Minibinder variants against a bacterial ribonuclease P protein

A phenylalanine on a helix marks the binding site on the target, the ribonuclease P protein component from Gammaproteobacteria. A second phenylalanine sits one turn away, and lysines and arginines lie nearby. The binder is a 73-residue minibinder. All structures and outcomes described here are computed predictions that have not been verified by measurement.

Target sequence: MSSSLAHSVRITNAKEFAHVFKKGFHSQSKFWKIVANDSGNGFSRLGLAISKKEYKRAVDRNLFKRLARETFRKNQDNLDHLDFVVMAKKSKSKNNSELTLDLITLMKNAKTKAKTQ

Starting binder sequence: DFEKDFKKFVEEFVKVVMKLGPNPEDEDLDEIKKDMALDLAKKYTGDKKEQQKLKEKGLKVYKETVEEMKANN

Backbone model:
């Protein structure tokens, strides 16, 4: 349940995925990079792109994916109908609470910037 | 001309993705690759078996197109 994210809130369409990158607001933090754009829908969606270039071990990538999905799921009603694509940055330390706080702060800041577009 | 049409979609997608961040070969994009190929296949036929065949061709075209674009930088 907590690791599950409904298919309807995942960005799986290529044109929509590319559109987010093309038109979205790009932002980054210590641990994350995101792109955010208005979804054109009455709900927010999540796409992931956690690269092997940043984390070679699958266990590390899976941690980031799980934290991103959990953070989105818990906050999705407060992300103001944005499409988010979430990527990770290289880091030597991984504290789950720090990663989660960093991501939600980044996503909420994108809410302000994406809406002024 | 499924393969030609799909190659064009792949080139457009990859140009955006490679410019802006993610590796177009990342496993996180696997669902998107399948959706791209199936979405176009549905425009060519209503038969689900034929759609599956076209989807598999599309996944191959995707890989070949990415390799081609990387070679051309």
């Amino acid at each position: 349940m907590s690791s599950s994210l409904a298919h309807s809130v995942r960005i799986t369409n290529a044109k929509e995925f590319a559109h987010v990158f093309k038109k979205g607001f790009h932002s980054q933090s210590k641990f994350w990079k995101i792109v955010a754009n208005d979804s054109g829908n009455g709900f927010s969606r999540l796409g992931l792109a956690i690269s092997k270039k940043e984390y070679k071990r699958a266990v590390d990538r899976n941690l980031f994916k799980r934290l991103a999905r959990e953070t989105f799921r818990k906050n999705q009603d407060n992300l103001d109908h944005l499409d988010f694509v979430v990527m990770a940055k290289k880091s030597k330390s991984k504290n789950n609470s720090e990663l989660t706080l960093d991501l939600i702060t980044l996503m909420k800041n994108a809410k302000t910037k994406a809406k002024t577009q | 001309d499924f393969e030609k049409d799909f190659k064009k979609f792949v080139e457009e997608f990859v140009k955006v993705v490679m410019k802006l961040g993610p590796n177009p070969e990342d496993e996180d994009l696997d669902e998107i690759k399948k959706d791209m190929a199936l979405d176009l296949a549905k425009k060519y036929t209503g038969d689900k078996k034929e759609q599956q065949k076209l989807k598999e061709k599309g996944l191959k075209v995707y890989k070949e197109t990415v390799e081609e674009m990387k070679a051309n930088n």

Each candidate is made from the current lead, meaning the best design so far, and is compared with it. The starting design is the first lead. It cannot be placed reliably on the target, so its contacts are unknown.

The first candidate carries Glu31→Gln, which removes a negative charge from binder helix 2. Predicted affinity following this edit turns out lower. The placement remains uncertain, so no contact explains the loss.

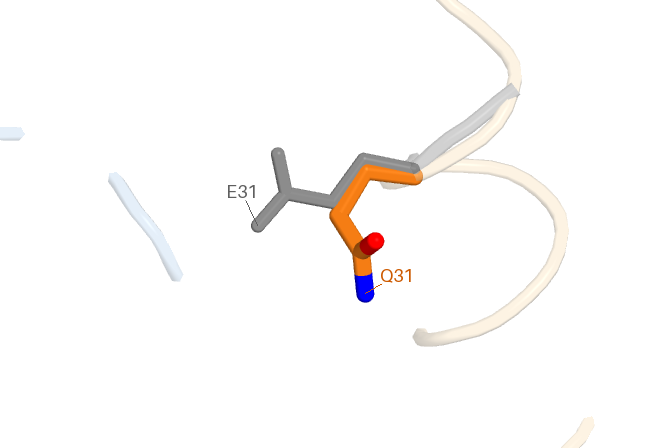
Glu31→Gln, with the old binder laid onto the new pose, the old side chain gray and the new one orange; target residues, blue in close-ups, are too distant to be drawn here. Here and below, any dashes link polar atoms that lie close in one sampled model; only those that persist from model to model count as bonds in the text.

Phe13→Tyr/Glu31→Thr adds a hydroxyl to a ring in binder helix 1 and puts a short, neutral residue in helix 2. Checked in silico, the pair looks like a downgrade. There is no dependable pose, and the effects of the two edits cannot be separated.

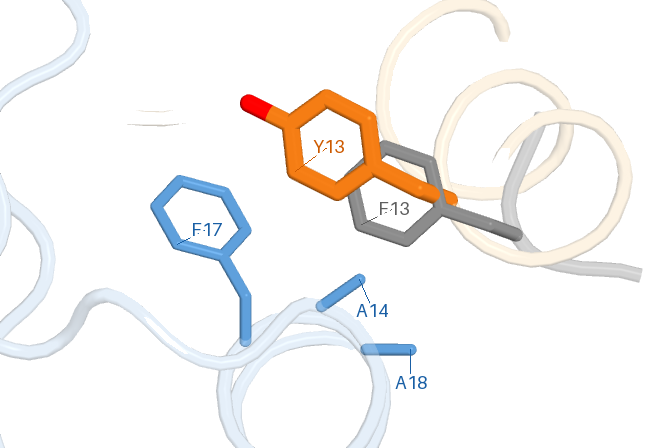
Phe13→Tyr, with target Ala14, Phe17 and Ala18.

Asp28→Leu exchanges an acid in binder helix 2 for a hydrophobic side chain of similar shape. Introducing it decreases predicted affinity. The carboxylate may be useful here, although the modelled complex is too uncertain to show how.

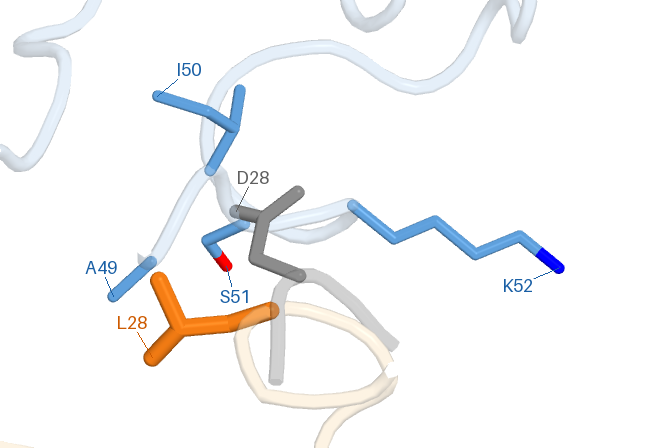
Asp28→Leu, with the old binder laid onto the new pose, and target Ala49, Ile50, Ser51 and Lys52.

Pro22→Met/Asp28→Gln replaces a rigid proline in a binder loop and gives position 28 a neutral amide. With both in place, modelled binding is weaker than for the current lead. The binder still has no settled position, and either edit could be responsible.

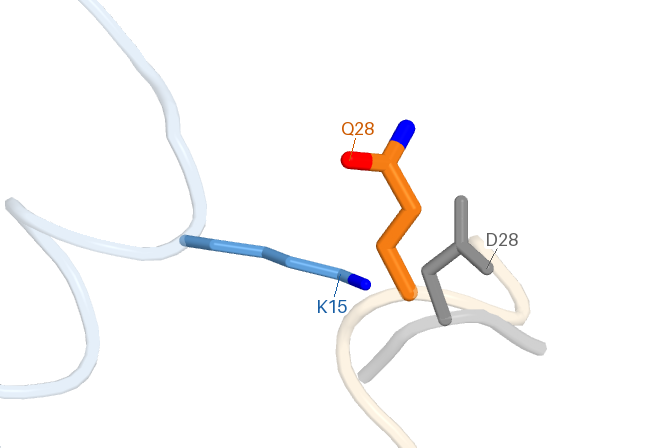
Asp28→Gln, with the old binder laid onto the new pose, and target Lys15.

Phe13→Val/Glu31→Ser shortens a side chain in each of the binder's first two helices. This candidate underperforms the current lead in predicted binding. Without trustworthy contacts, the cause stays open.

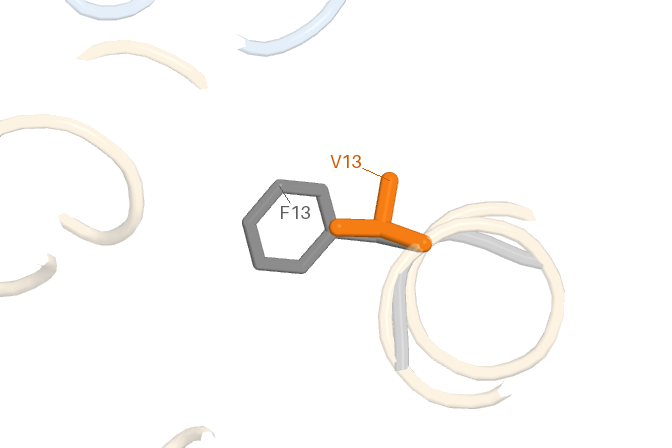
Phe13→Val, with the old binder laid onto the new pose and no target residue near enough to draw.

Glu31→Gly removes the side chain from binder position 31 altogether. Computed affinity turns out lower, and the pose is again unresolved. Glycine tends to destabilize helices, but glutamine also falls short here, so loss of the glutamate itself may be the shared cause.

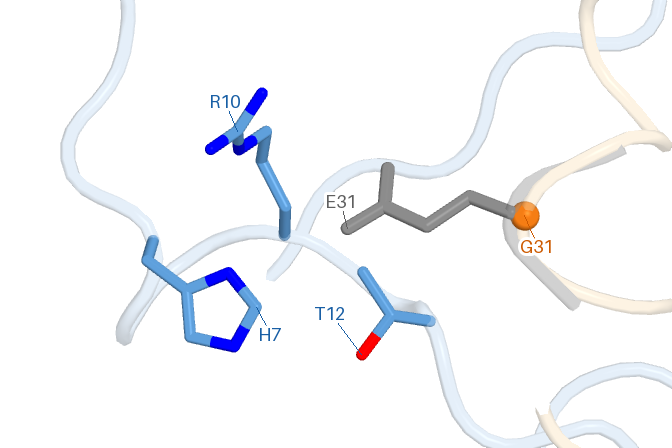
Glu31→Gly, with target His7, Arg10 and Thr12.

Ile32→His puts a polar ring in place of a hydrophobic side chain in binder helix 2. In the calculation, it looks like a step down. The position may need a nonpolar residue, but there is no reliable geometry to confirm this.

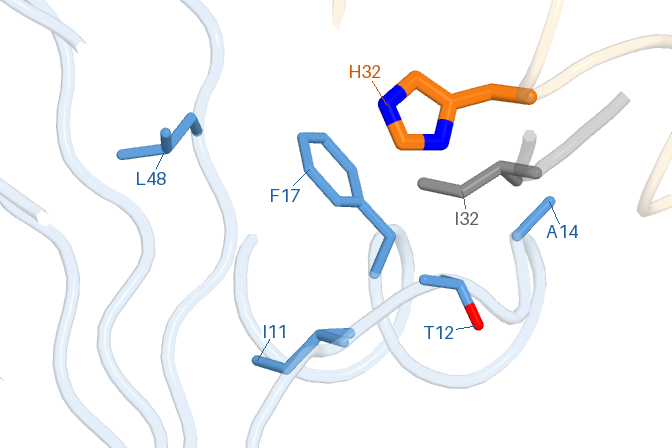
Ile32→His, with target Ile11, Thr12, Ala14, Phe17 and Leu48.

Leu20→Asn/Glu27→Asp, also made on the starting design, turns a residue in binder helix 1 polar and shortens an acid in helix 2. Introducing the pair greatly increases predicted affinity, and the binder now adopts a well-defined pose. Its Asn20 rests against target Phe21, and its Asp27 forms a salt bridge with target Arg61. Asparagine often suits the end of a helix and aspartate the beginning, so they may help shape the intervening loop, though neither can be credited alone. Both edits are carried forward.

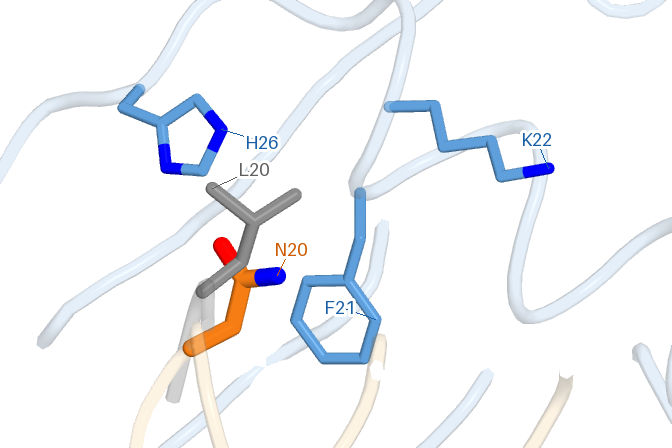
Leu20→Asn, with target Phe21, Lys22 and His26.

Asp39→His changes a residue in binder helix 2 that only grazes target Asn13. With it in place, predicted binding is far weaker than for the current lead. His39 makes no lasting contact with the target, and so small a change in contacts does not explain so large a drop. Losing a negative charge near a basic protein may contribute.

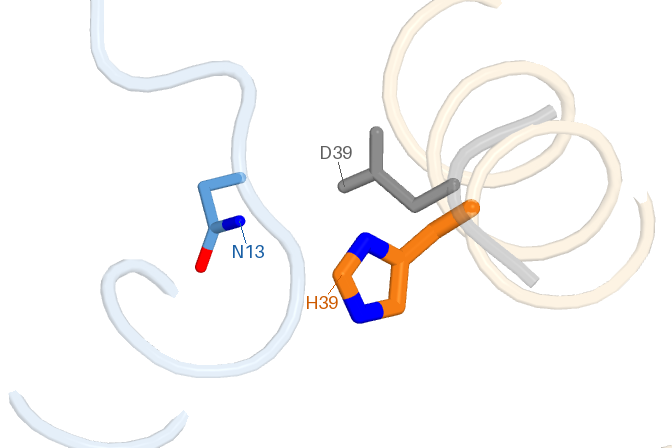
Asp39→His, with target Asn13.

Gly21→Tyr/Pro22→Gln alters the binder loop, where the Gly21 backbone hydrogen-bonds to target Lys53 and Pro22 sits against target Phe21, Ala49 and Met87. The candidate falls far behind the current lead in modelled binding and can no longer be placed with confidence. Glycine permits unusual backbone angles and proline restricts them, so replacing both probably disrupts the shape of the loop.

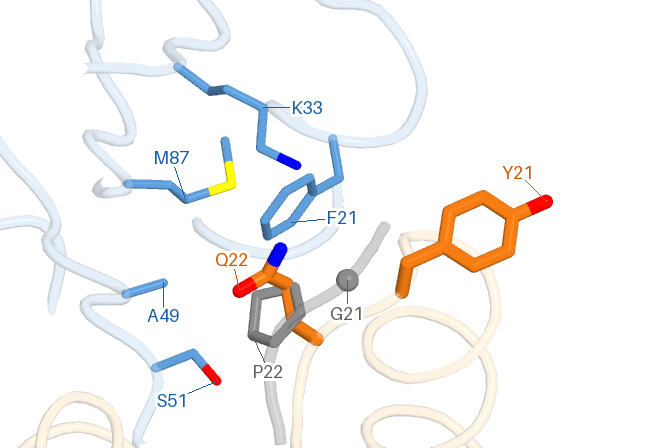
Gly21→Tyr/Pro22→Gln, with target Phe21, Lys33, Ala49, Ser51 and Met87.

Asn23→Asp adds a negative charge to a binder loop residue that touches target Lys53. Predicted affinity following the edit turns out higher. Asp23 lies against both Lys52 and Lys53 of the target, and elsewhere binder Phe9 gains contact with target Lys15. The carboxylate probably complements the adjacent lysines while preserving the side chain's size. This candidate becomes the current lead.

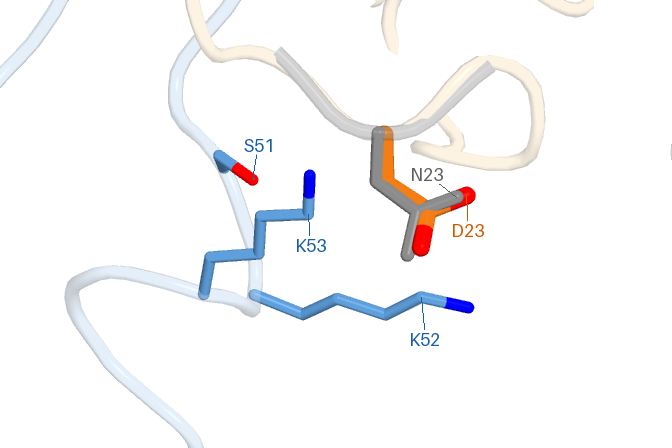
Asn23→Asp, with target Ser51, Lys52 and Lys53.

Asp35→Asn makes the reverse exchange in binder helix 2, at a residue that lightly brushes target Thr12 and Asn13. Checked in silico, it looks like an upgrade. Asn35 hydrogen-bonds to the backbone of target Thr12, while the contact between binder Phe9 and target Lys15 disappears. An amide can donate a hydrogen bond where a carboxylate cannot, which may explain the preference. The edit is kept.

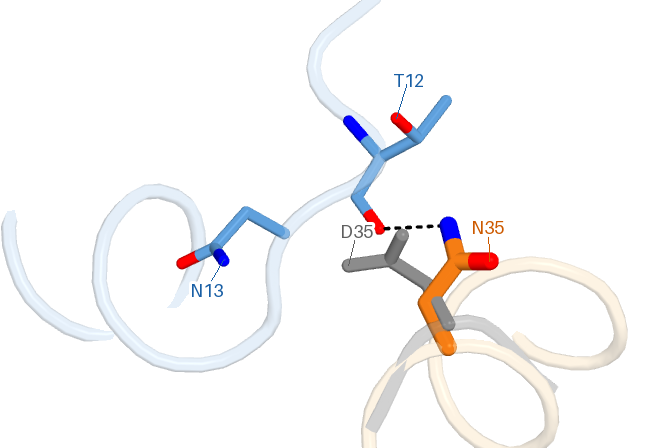
Asp35→Asn, with target Thr12 and Asn13.

Asp28→Trp revisits binder position 28. In the current lead, this aspartate touches target Leu48 and Ala49, hydrogen-bonds to the backbone of Ile50 and forms a salt bridge with Lys65. Introducing tryptophan decreases computed affinity. The ring keeps the Leu48 and Ala49 contacts and reaches target Phe17, but both polar interactions vanish. Binder Phe13 and Leu29 also lose contact with target Phe17, as does binder Pro22 with target Ala49, suggesting that the bulk displaces its neighbors.

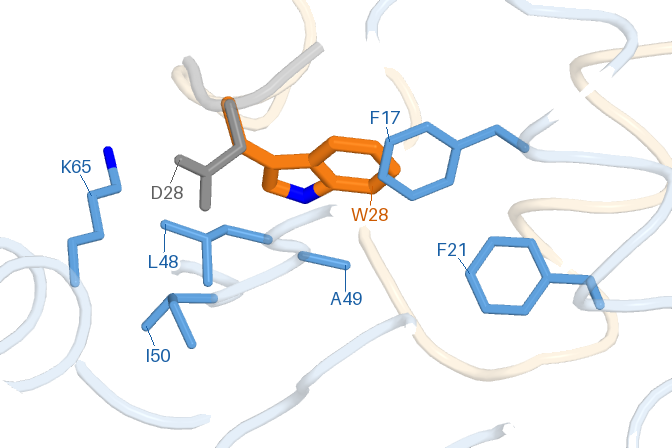
Asp28→Trp, with target Phe17, Phe21, Leu48, Ala49, Ile50 and Lys65.

Asp28→Phe replaces the same partner of target Ile50 and Lys65 with a smaller aromatic residue. With it in place, binding is predicted to be weaker than for the current lead. Phe28 likewise meets target Phe17, Leu48 and Ala49 without the hydrogen bond or salt bridge. Binder Phe13 shifts from target Phe17 to Ala18, and binder Pro22 and Asp23 part from target Ala49 and Lys53, respectively. Binder Asn35 gains a hydrogen bond to target Thr12, apparently too little to compensate. Every replacement tried at position 28 removes the carboxylate, the likeliest common cause.

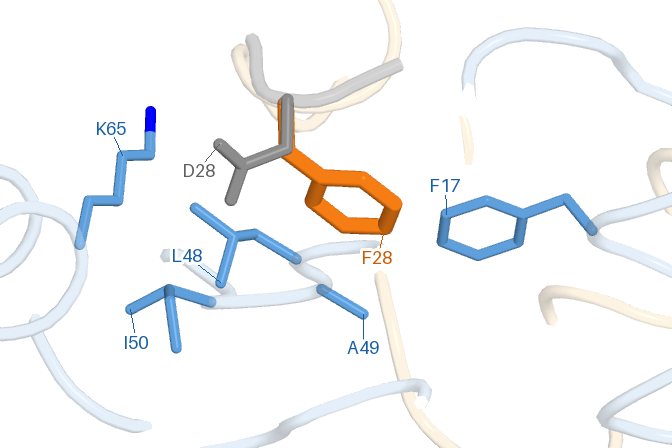
Asp28→Phe, with target Phe17, Leu48, Ala49, Ile50 and Lys65.

Pro22→Trp enlarges the binder loop residue that nestles against target Phe21, Ala49 and Met87. This candidate underperforms the current lead by a wide margin in predicted binding, and its pose becomes uncertain. Because Gly21 is retained, the result points to the proline itself, whose compact, rigid ring probably both fits the patch and holds the loop.

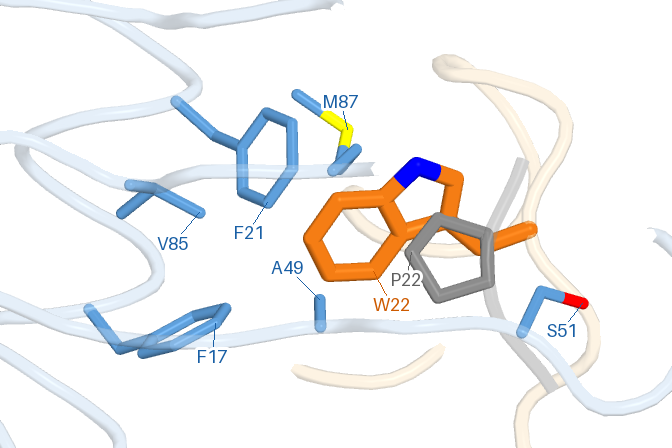
Pro22→Trp, with target Phe17, Phe21, Ala49, Ser51, Val85 and Met87.

Val16→Tyr/Pro22→Trp combines that edit with a larger residue in binder helix 1, where Val16 contacts target Ala18, Phe21 and Lys22. Modelled affinity turns out far lower, with no reliable placement. Crowding around target Phe21 is plausible, but the tryptophan alone already causes a large loss, so the tyrosine's effect is unknown.

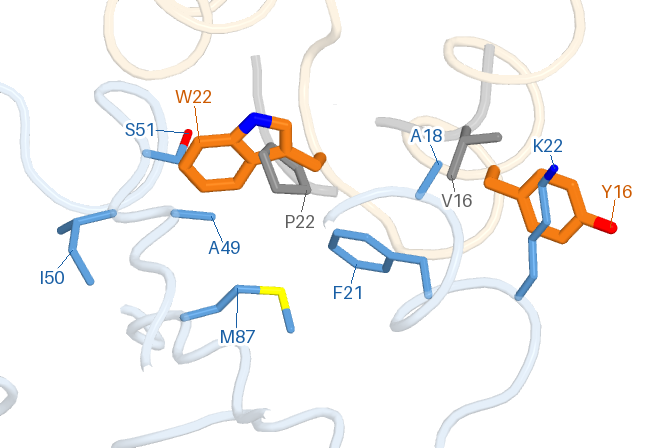
Val16→Tyr/Pro22→Trp, with target Ala18, Phe21, Lys22, Ala49 and Met87 among the residues drawn.

Glu67→Lys reverses a charge in binder helix 3, at a position with no persistent target contact. In the calculation, it looks like a wash. Lys67 also stays clear of the target, which probably explains the indifference, and the edit is not kept.

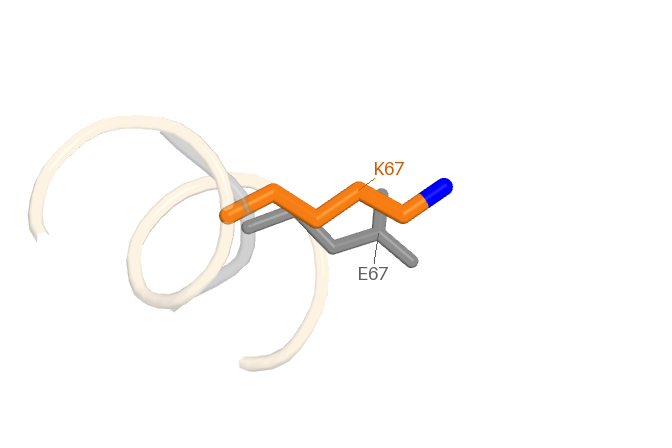
Glu67→Lys, with no target residue near enough to draw.

The best design overall carries Leu20→Asn/Asn23→Asp/Glu27→Asp/Asp35→Asn. It ranks far above the starting design in predicted binding, and its interface is modelled with confidence.

Final binder sequence: DFEKDFKKFVEEFVKVVMKNGPDPEDDDLDEIKKNMALDLAKKYTGDKKEQQKLKEKGLKVYKETVEEMKANN

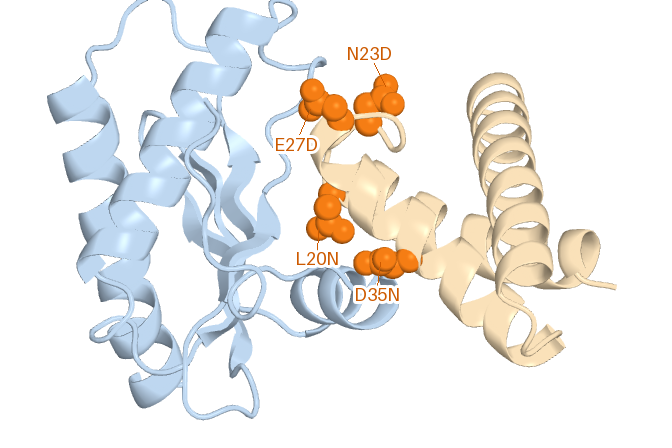
The whole final complex, with the target pale blue, the binder pale orange and the side chains that differ from the start as orange spheres.

The predictions favor a binder that covers the target's two phenylalanines with closely fitting, mostly nonpolar side chains. Binder Phe13, Leu29 and Ile32 gather on target Phe17, with binder Met36 on nearby Ala14. Binder Val16, Asn20 and Pro22 surround target Phe21, and the loop fares best with glycine and proline at positions 21 and 22.

Around this core, the predictions favor short acids facing the target's basic residues. Binder Asp23 lies against target Lys52 and Lys53, and binder Asp26 hydrogen-bonds to target Ser51 and the Lys52 backbone. Binder Asp28 engages both the Ile50 backbone and Lys65 of the target. Binder Asp27, favored together with Asn20, pairs with target Lys65 in the final model rather than Arg61. Along the target's N-terminal loop, hydrogen-bonding partners are preferred: binder Glu31 for target His7, and a neutral amide at binder position 35 for the backbone of target Thr12.

The changes to avoid, on these predictions, are bulky replacements in the glycine–proline pair, loss of the acid at binder position 28 or 31, and histidine in place of Ile32 or Asp39.